# Fitting a minibinder to Gar1

A leucine in a surface loop of the target lies where helices 1 and 3 of an 86-residue minibinder both reach it. The target is the H/ACA RNA-protein complex protein Gar1, from an unclassified Candidatus Bathyarchaeota archaeon.

Target sequence: MKRLQRVGHVLHLSSNRNLIVRAEGRLPKIGWKAVDENLKVVGEIFDIIGPVSSPYISIRPKTQNIESFVGKPVYVIVPSHEREKRKR

Starting binder: DEEVPEEEEEPGTSPRFRRIMPRVMDDFFEAMELVETNRRKDLIEARRIFIRARRKMRKFKGEKADNVVANLQENIDEAEELLAAQ

Backbone model:
Amino acid sequence: MKRLQRVGHVLHLSSNRNLIVRAEGRLPKIGWKAVDENLKVVGEIFDIIGPVSSPYISIRPKTQNIESFVGKPVYVIVPSHEREKRKR
Amino acid sequence: DEEVPEEEEEPGTSPRFRRIMPRVMDDFFEAMELVETNRRKDLIEARRIFIRARRKMRKFKGEKADNVVANLQENIDEAEELLAAQ
């Protein structure tokens, strides 16, 4: 049962210092919490941007040293009600 | 130009760690959803769950376990800060 959904890896920071990730699969929803592989809270999904065929995810950081995440994978926590909608 | 790995190749996690980590993750996910409501009663419950998760993880040694414990501590601290702001 997957409670974490991989988003992709951090490409760079935006001018507003959000983390920019190219979406690798299912799109997360705005407001979902983003974490790393050690359950470090990175931030939350702020926006989905770019072309429909290749969307990018903007993550508003909630932690310090956000530069250290560049090149690292990021996951979102899939809420329980969302997992119910994806069926059992 | 060669870079030294920041971390030695540690053996994978122990079988016991692999069995317990999913339960810690379940606690973490449930507590995070409670924090999201930002309601006093949910924040109190979230804090209790984070502490329970930290207790389970504190039984292990190693850099990965230490990192998870530290991250759970950050969540405990935040729940306490949010409660104080209520």

That leucine is Gar1's L39. The binder's helix 1 lays M21, M25 and F28 against it, while helix 3 runs along the same loop. All structures here are computed, and the effect of each mutation is inferred from a prediction of the interface, not measured. Each variant is compared with the parent sequence, meaning the best design so far.

## F28→Q

The binder's F28 rests against Gar1's V35, L39, V41 and I77. What happens when it becomes glutamine?

The modelled interaction gets weaker, and the binder can no longer be placed with confidence. A polar amide is probably a poor partner for these hydrocarbon side chains, which offer it no hydrogen bonds.

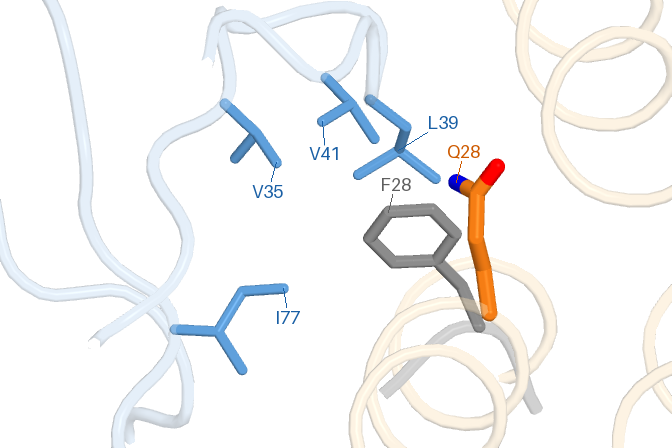
F28→Q laid onto the parent's pose, with the old side chain gray, the new one orange and Gar1's V35, L39, V41 and I77 blue. These views use one predicted model apiece and draw its polar contacts as dashes; the description keeps to bonds found in a majority of the models.

## V68→T

On binder helix 3, V68 touches the target's N38. How does threonine, similar in shape but polar, compare?

The predicted effect is negative. T68 only grazes Gar1's N38 and L39, so trading a methyl group for a hydroxyl may loosen the packing in this particular parent.

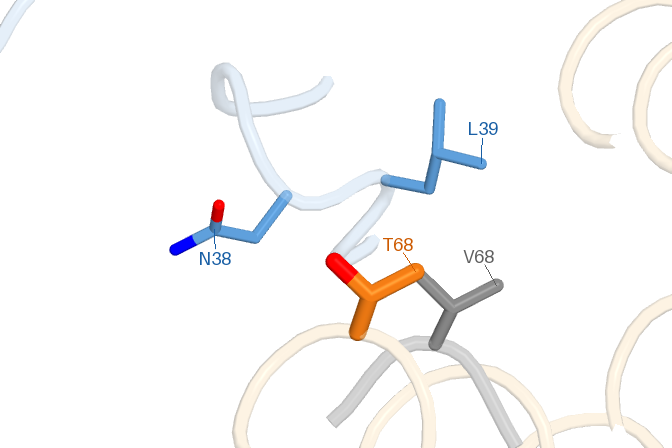
V68→T beside Gar1's N38 and L39.

## E36→K

E36 of binder helix 1 forms a salt bridge with Gar1's K33 but also lies near the like charge of Gar1's E44. What does reversing its charge do?

The modelled interaction gets much weaker, and no reliable arrangement of the complex emerges. The salt bridge probably outweighs any repulsion from E44, and lysine would set a positive charge against K33.

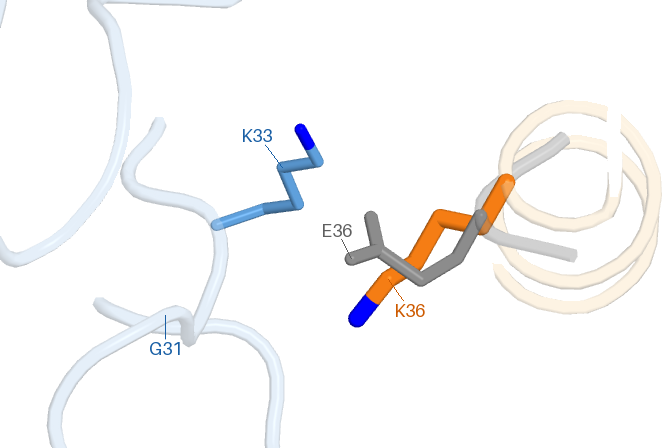
E36→K with the target's G31 and K33.

## F29→A

F29, also on helix 1, contacts Gar1's R3, L4 and I77. What follows from cutting its side chain back to a methyl group?

The predicted effect is large and positive, and this variant becomes the parent sequence. A29 reaches the same target residues, although the salt bridge between binder E78 and Gar1's K62 disappears. The ring was probably too bulky for this spot, and alanine may let the helix settle closer.

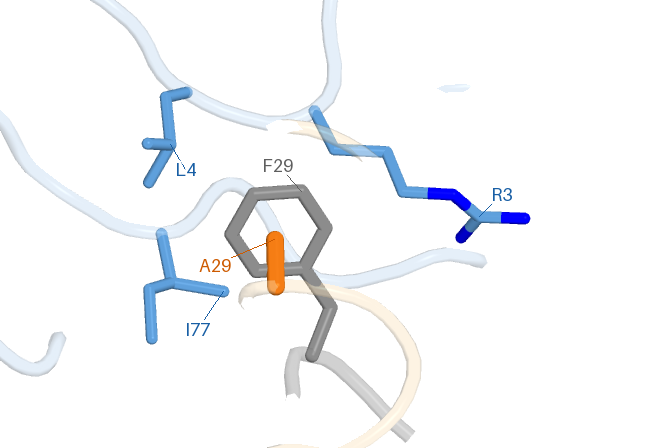
F29→A facing Gar1's R3, L4 and I77.

## G12→V

G12 sits in a binder loop and has no lasting contact with the target. Does valine make a difference?

The modelled interaction is essentially unchanged, so the parent keeps glycine. V12 finds no steady partner either. A salt bridge appears between binder E33 and Gar1's R3, without evident benefit.

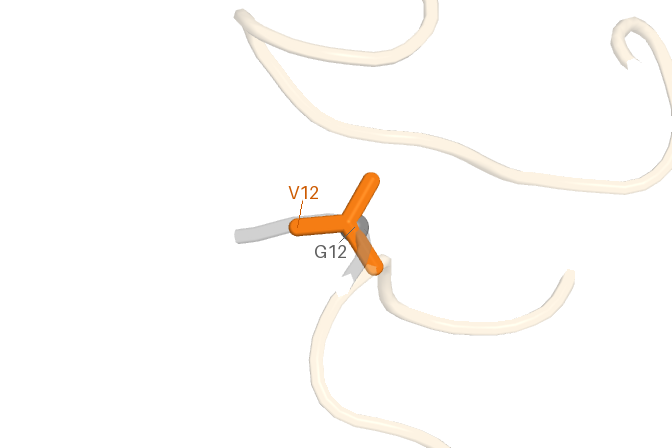
G12→V, with no target residue near enough to draw.

## K64→H

From helix 3, the binder's K64 hydrogen-bonds to Gar1's N38 and to the backbone of its E37. How does histidine fare here?

The modelled interaction gets stronger, and H64 joins A29 in the parent sequence. Histidine keeps only the bond to the E37 backbone, while binder V68 gains contact with the target's L39. The shorter, less flexible side chain may seat helix 3 better against the loop.

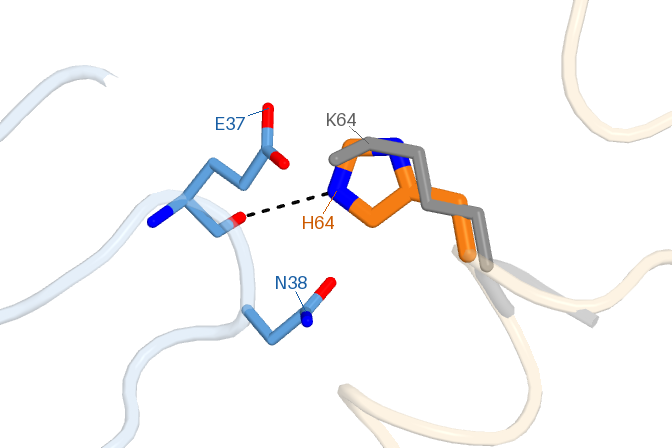
K64→H next to Gar1's E37 and N38.

## E33→S

E33, on binder helix 1, lies against Gar1's P79 and hydrogen-bonds to both the side chain and backbone of its S80. What does serine do in its place?

It weakens the modelled interaction. S33 merely brushes the target's I77, and a new contact between binder H64 and Gar1's N38 does not compensate. Serine seems too short to reach S80.

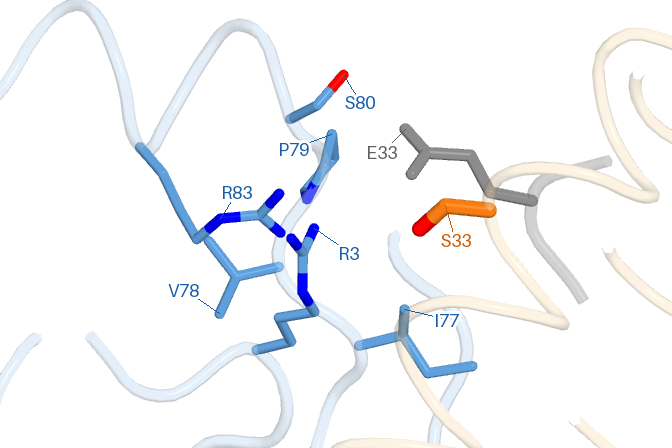
E33→S among Gar1's R3, I77, P79 and S80.

## H64→N/N71→L

The binder's H64 bonds to the backbone of Gar1's E37. Binder N71 bonds to the backbone of Gar1's N38 and touches its L39 and K40. What if they become asparagine and leucine, respectively?

The predicted effect is strongly negative, and the binder's placement becomes uncertain. Leucine's side chain cannot form a hydrogen bond, which is a plausible cause, but the two mutations cannot be judged separately.

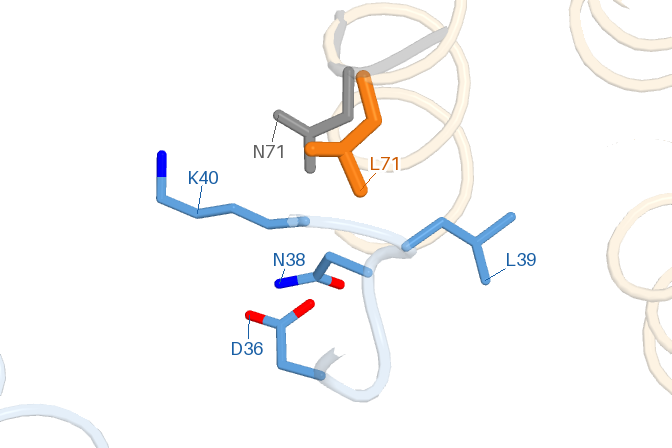
N71→L laid onto the parent's pose, near Gar1's D36, N38, L39 and K40.

## N71→Q

Glutamine lengthens the binder's N71 by one carbon and retains the amide that bonds to Gar1's N38 backbone. Does the extra length matter?

It does, and the modelled interaction gets weaker. Q71 still touches the target's L39 and K40, but the hydrogen bond is gone, as is binder V68's contact with L39. The bond apparently depends on holding the amide at asparagine's distance.

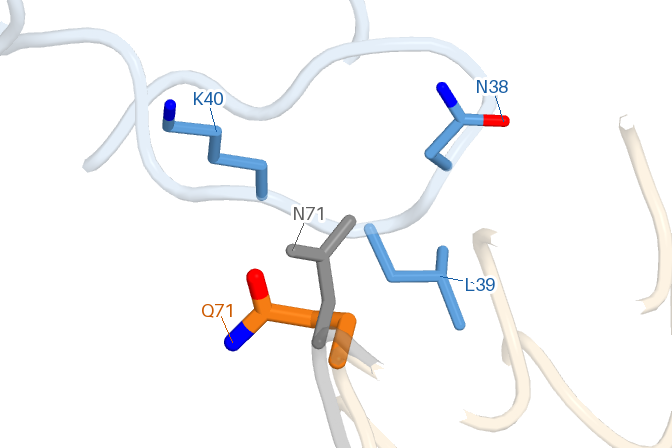
N71→Q alongside Gar1's N38, L39 and K40.

## A29→L

The binder's A29 sits against Gar1's R3, L4 and I77. How does leucine, with more hydrophobic surface, perform?

The modelled interaction becomes far weaker. L29 touches Gar1's K2 and I77, binder M25 loses the target's L39 and Y75, and binder D26 loses its hydrogen bond to the R3 backbone. Helix 3 gains contacts, including salt bridges to Gar1's K40 and K62. Like phenylalanine, leucine probably wedges helix 1 away from the surface.

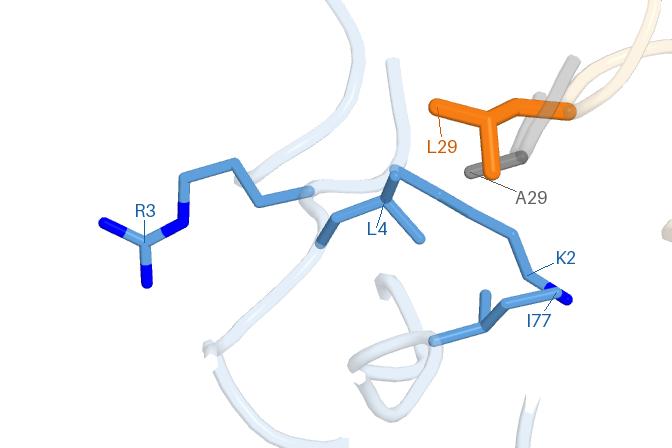
A29→L with Gar1's K2, R3, L4 and I77.

## E30→K

E30 of binder helix 1 leans on the target's R3. What is the result of putting lysine beside that arginine?

The predicted effect is about neutral, and E30 stays. K30 still touches R3 despite the like charge, while binder E33 loses a hydrogen bond to Gar1's S80. Charge seems to count for little at position 30.

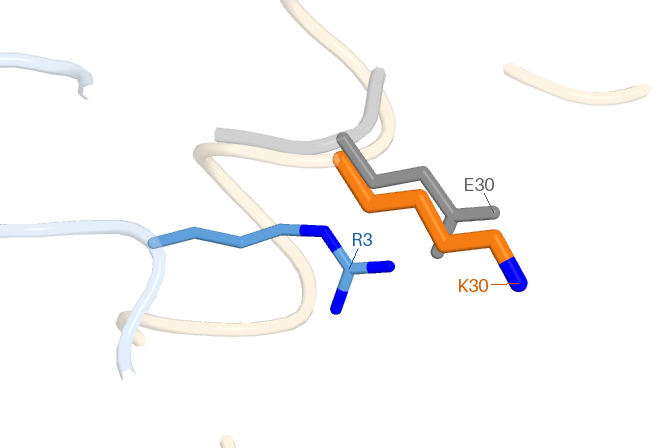
E30→K beside Gar1's R3.

## E30→L/E33→Y

The binder's E30 touches Gar1's R3, and E33 engages Gar1's P79 and S80. What happens when leucine and tyrosine replace these glutamates?

Together they weaken the modelled interaction. Neither new residue holds a steady target contact, and binder D26 lets go of R3. Losing the S80 bonds would fit the result of E33→S, though L30 may contribute.

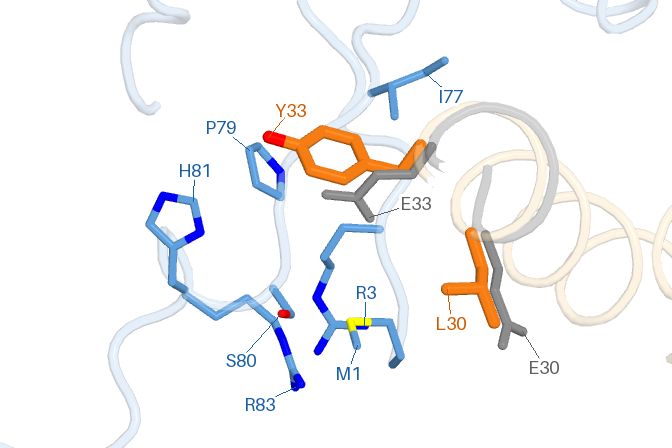
E30→L/E33→Y near Gar1's M1, R3, P79 and S80.

## E30→R

The parent still has E30 resting on Gar1's R3. How does arginine compare?

The modelled interaction hardly changes, and the mutation is not kept. R30 maintains the contact with R3, like charge notwithstanding. As with lysine, a long, flexible side chain may touch R3 while leaving its charge in water.

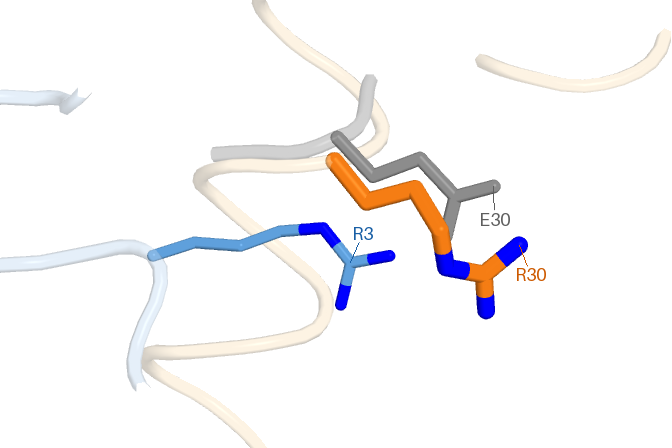
E30→R next to the target's R3.

## D26→N/E33→D

On helix 1, the binder's D26 touches Gar1's R3 and bonds to its backbone, while E33 holds Gar1's P79 and S80. What comes of neutralizing the first and shortening the second?

The predicted effect is negative. N26 keeps only the backbone bond. D33 forms a salt bridge with R3 and still bonds to the S80 side chain, but loses P79 and the S80 backbone. Shorter reach may be responsible, although neither mutation is isolated.

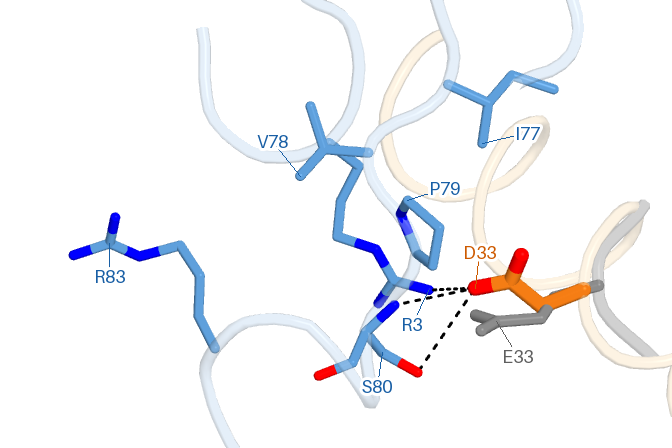
E33→D with Gar1's R3, I77, P79 and S80.

## V24→S/E36→G

The binder's V24 just skims Gar1's L39, and its E36 pairs with Gar1's K33. How does helix 1 fare with serine and glycine at these positions?

The modelled interaction gets weaker. S24 remains at the edge of L39 and G36 has no steady partner, though binder D26 and H64 gain contacts with the target's M1 and N38, respectively. The missing salt bridge is a likely cause, consistent with E36→K, but both mutations could also destabilize the helix.

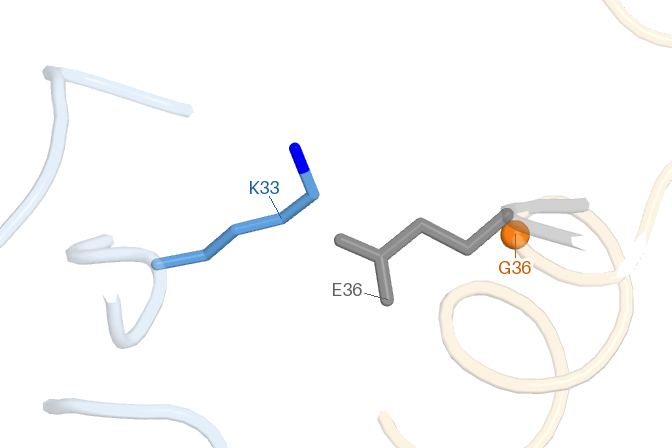
E36→G opposite Gar1's K33.

## E9→K/G12→V

E9 and G12 both lie in a binder loop, and neither has a stable contact with Gar1. What does changing them together do?

The modelled interaction gets stronger, and both mutations enter the parent sequence. Neither new residue engages the target, but binder D26 now touches Gar1's M1 and bonds to the backbone of its K2. G12→V alone is neutral in an earlier parent, which hints at K9 or the combination. The contacts do not explain how the loop exerts this effect.

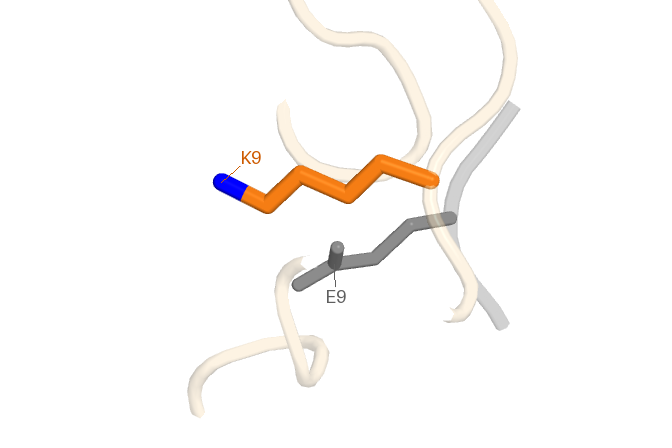
E9→K, with no target residue close enough to show.

## V68→T

The binder's V68 touches Gar1's N38, now in a parent carrying K9, V12, A29 and H64. What does threonine do in this setting?

This time the predicted effect is negligible, and valine is retained. T68 contacts the target's N38 and L39, and binder H64 also reaches N38. The intervening mutations may have seated helix 3 so that threonine fits, which suggests that a mutation's cost depends on its background.

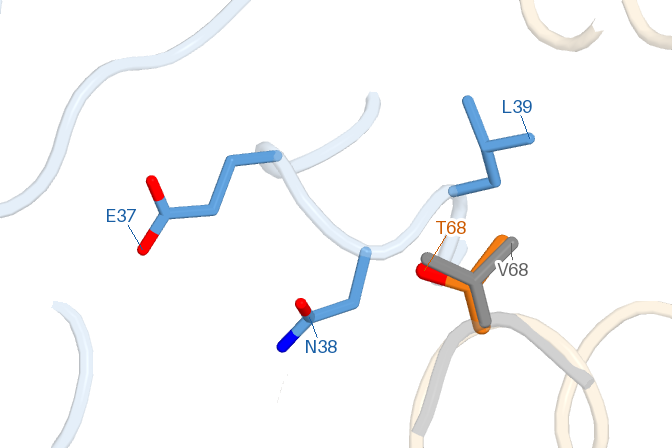
V68→T with Gar1's E37, N38 and L39.

## M25→T

M25 on binder helix 1 spans Gar1's M1, L4, L39 and Y75. What follows when it becomes threonine?

The result is a weaker modelled interaction. T25 reaches only L4 and L39, binder A29 loses Gar1's L4 and I77, and binder D26 loses its bond to the K2 backbone. New contacts from binder F28 to I77 and from E74 to Gar1's K40 do not make up for this. A short, branched side chain probably cannot cover the patch as methionine does.

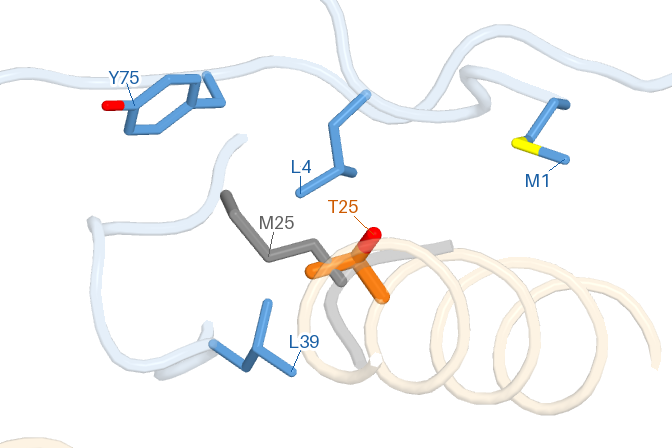
M25→T amid Gar1's M1, L4, L39 and Y75.

## F28→S

In the current parent, the binder's F28 lies over Gar1's V35 and L39. What is the effect of shrinking it to serine?

The predicted effect is negative. S28 touches only L39, and neighbouring contacts shift. Binder M21 loses L39, M32 trades Gar1's K33 for V35, and E33 loses a bond to Gar1's S80, while M25 and E30 make new interactions. Taken with F28→Q, this suggests that the patch needs a large nonpolar partner.

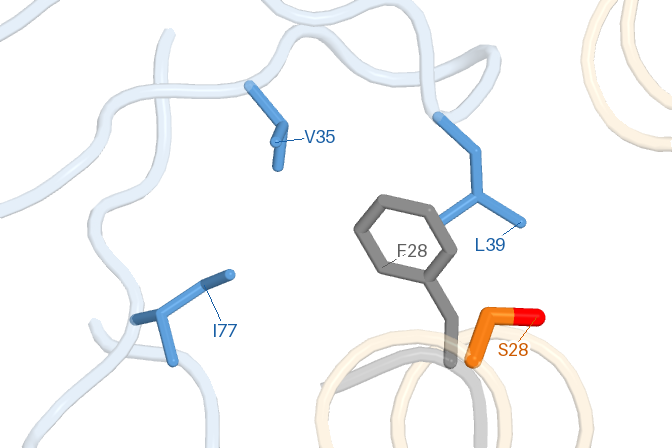
F28→S over Gar1's V35, L39 and I77.

## E9→K/G12→V/F29→A/K64→H

The best design overall carries these four mutations. Its interface is predicted with confidence, and its modelled interaction is far stronger than that of the starting binder.

Final binder: DEEVPEEEKEPVTSPRFRRIMPRVMDDFAEAMELVETNRRKDLIEARRIFIRARRKMRKFKGEHADNVVANLQENIDEAEELLAAQ

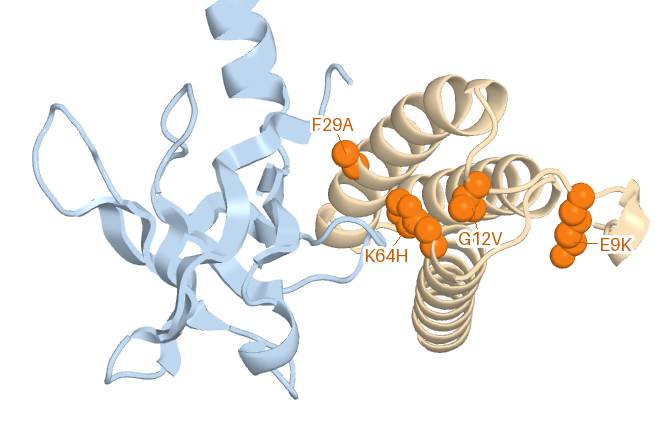
The whole final complex, with Gar1 pale blue, the binder pale orange and the side chains that differ from the start as orange spheres.

## What Gar1 wants from a binder

The predictions favor a hydrophobic face on helix 1 with carefully matched side-chain sizes. It has a long methionine at 25 for Gar1's M1, L4, L39 and Y75, a phenylalanine at 28 for its V35 and L39, and a small alanine at 29 against its R3, L4 and I77.

Around that face, they favor polar groups of suitable reach: glutamate at 33 for Gar1's S80, glutamate at 36 for its K33, histidine at 64 for its E37 backbone and asparagine at 71 for its N38 backbone. Binder D26 holds the backbone near the target's N terminus. Position 30 accepts either charge, valine is the safer choice at 68, and the binder's K9/V12 pair is favored for unclear reasons.

The predictions argue most strongly against bulk at 29, lysine at 36 and the H64→N/N71→L pair. They also disfavor polar residues at 28, short side chains at 25 or 33, and a longer amide at 71.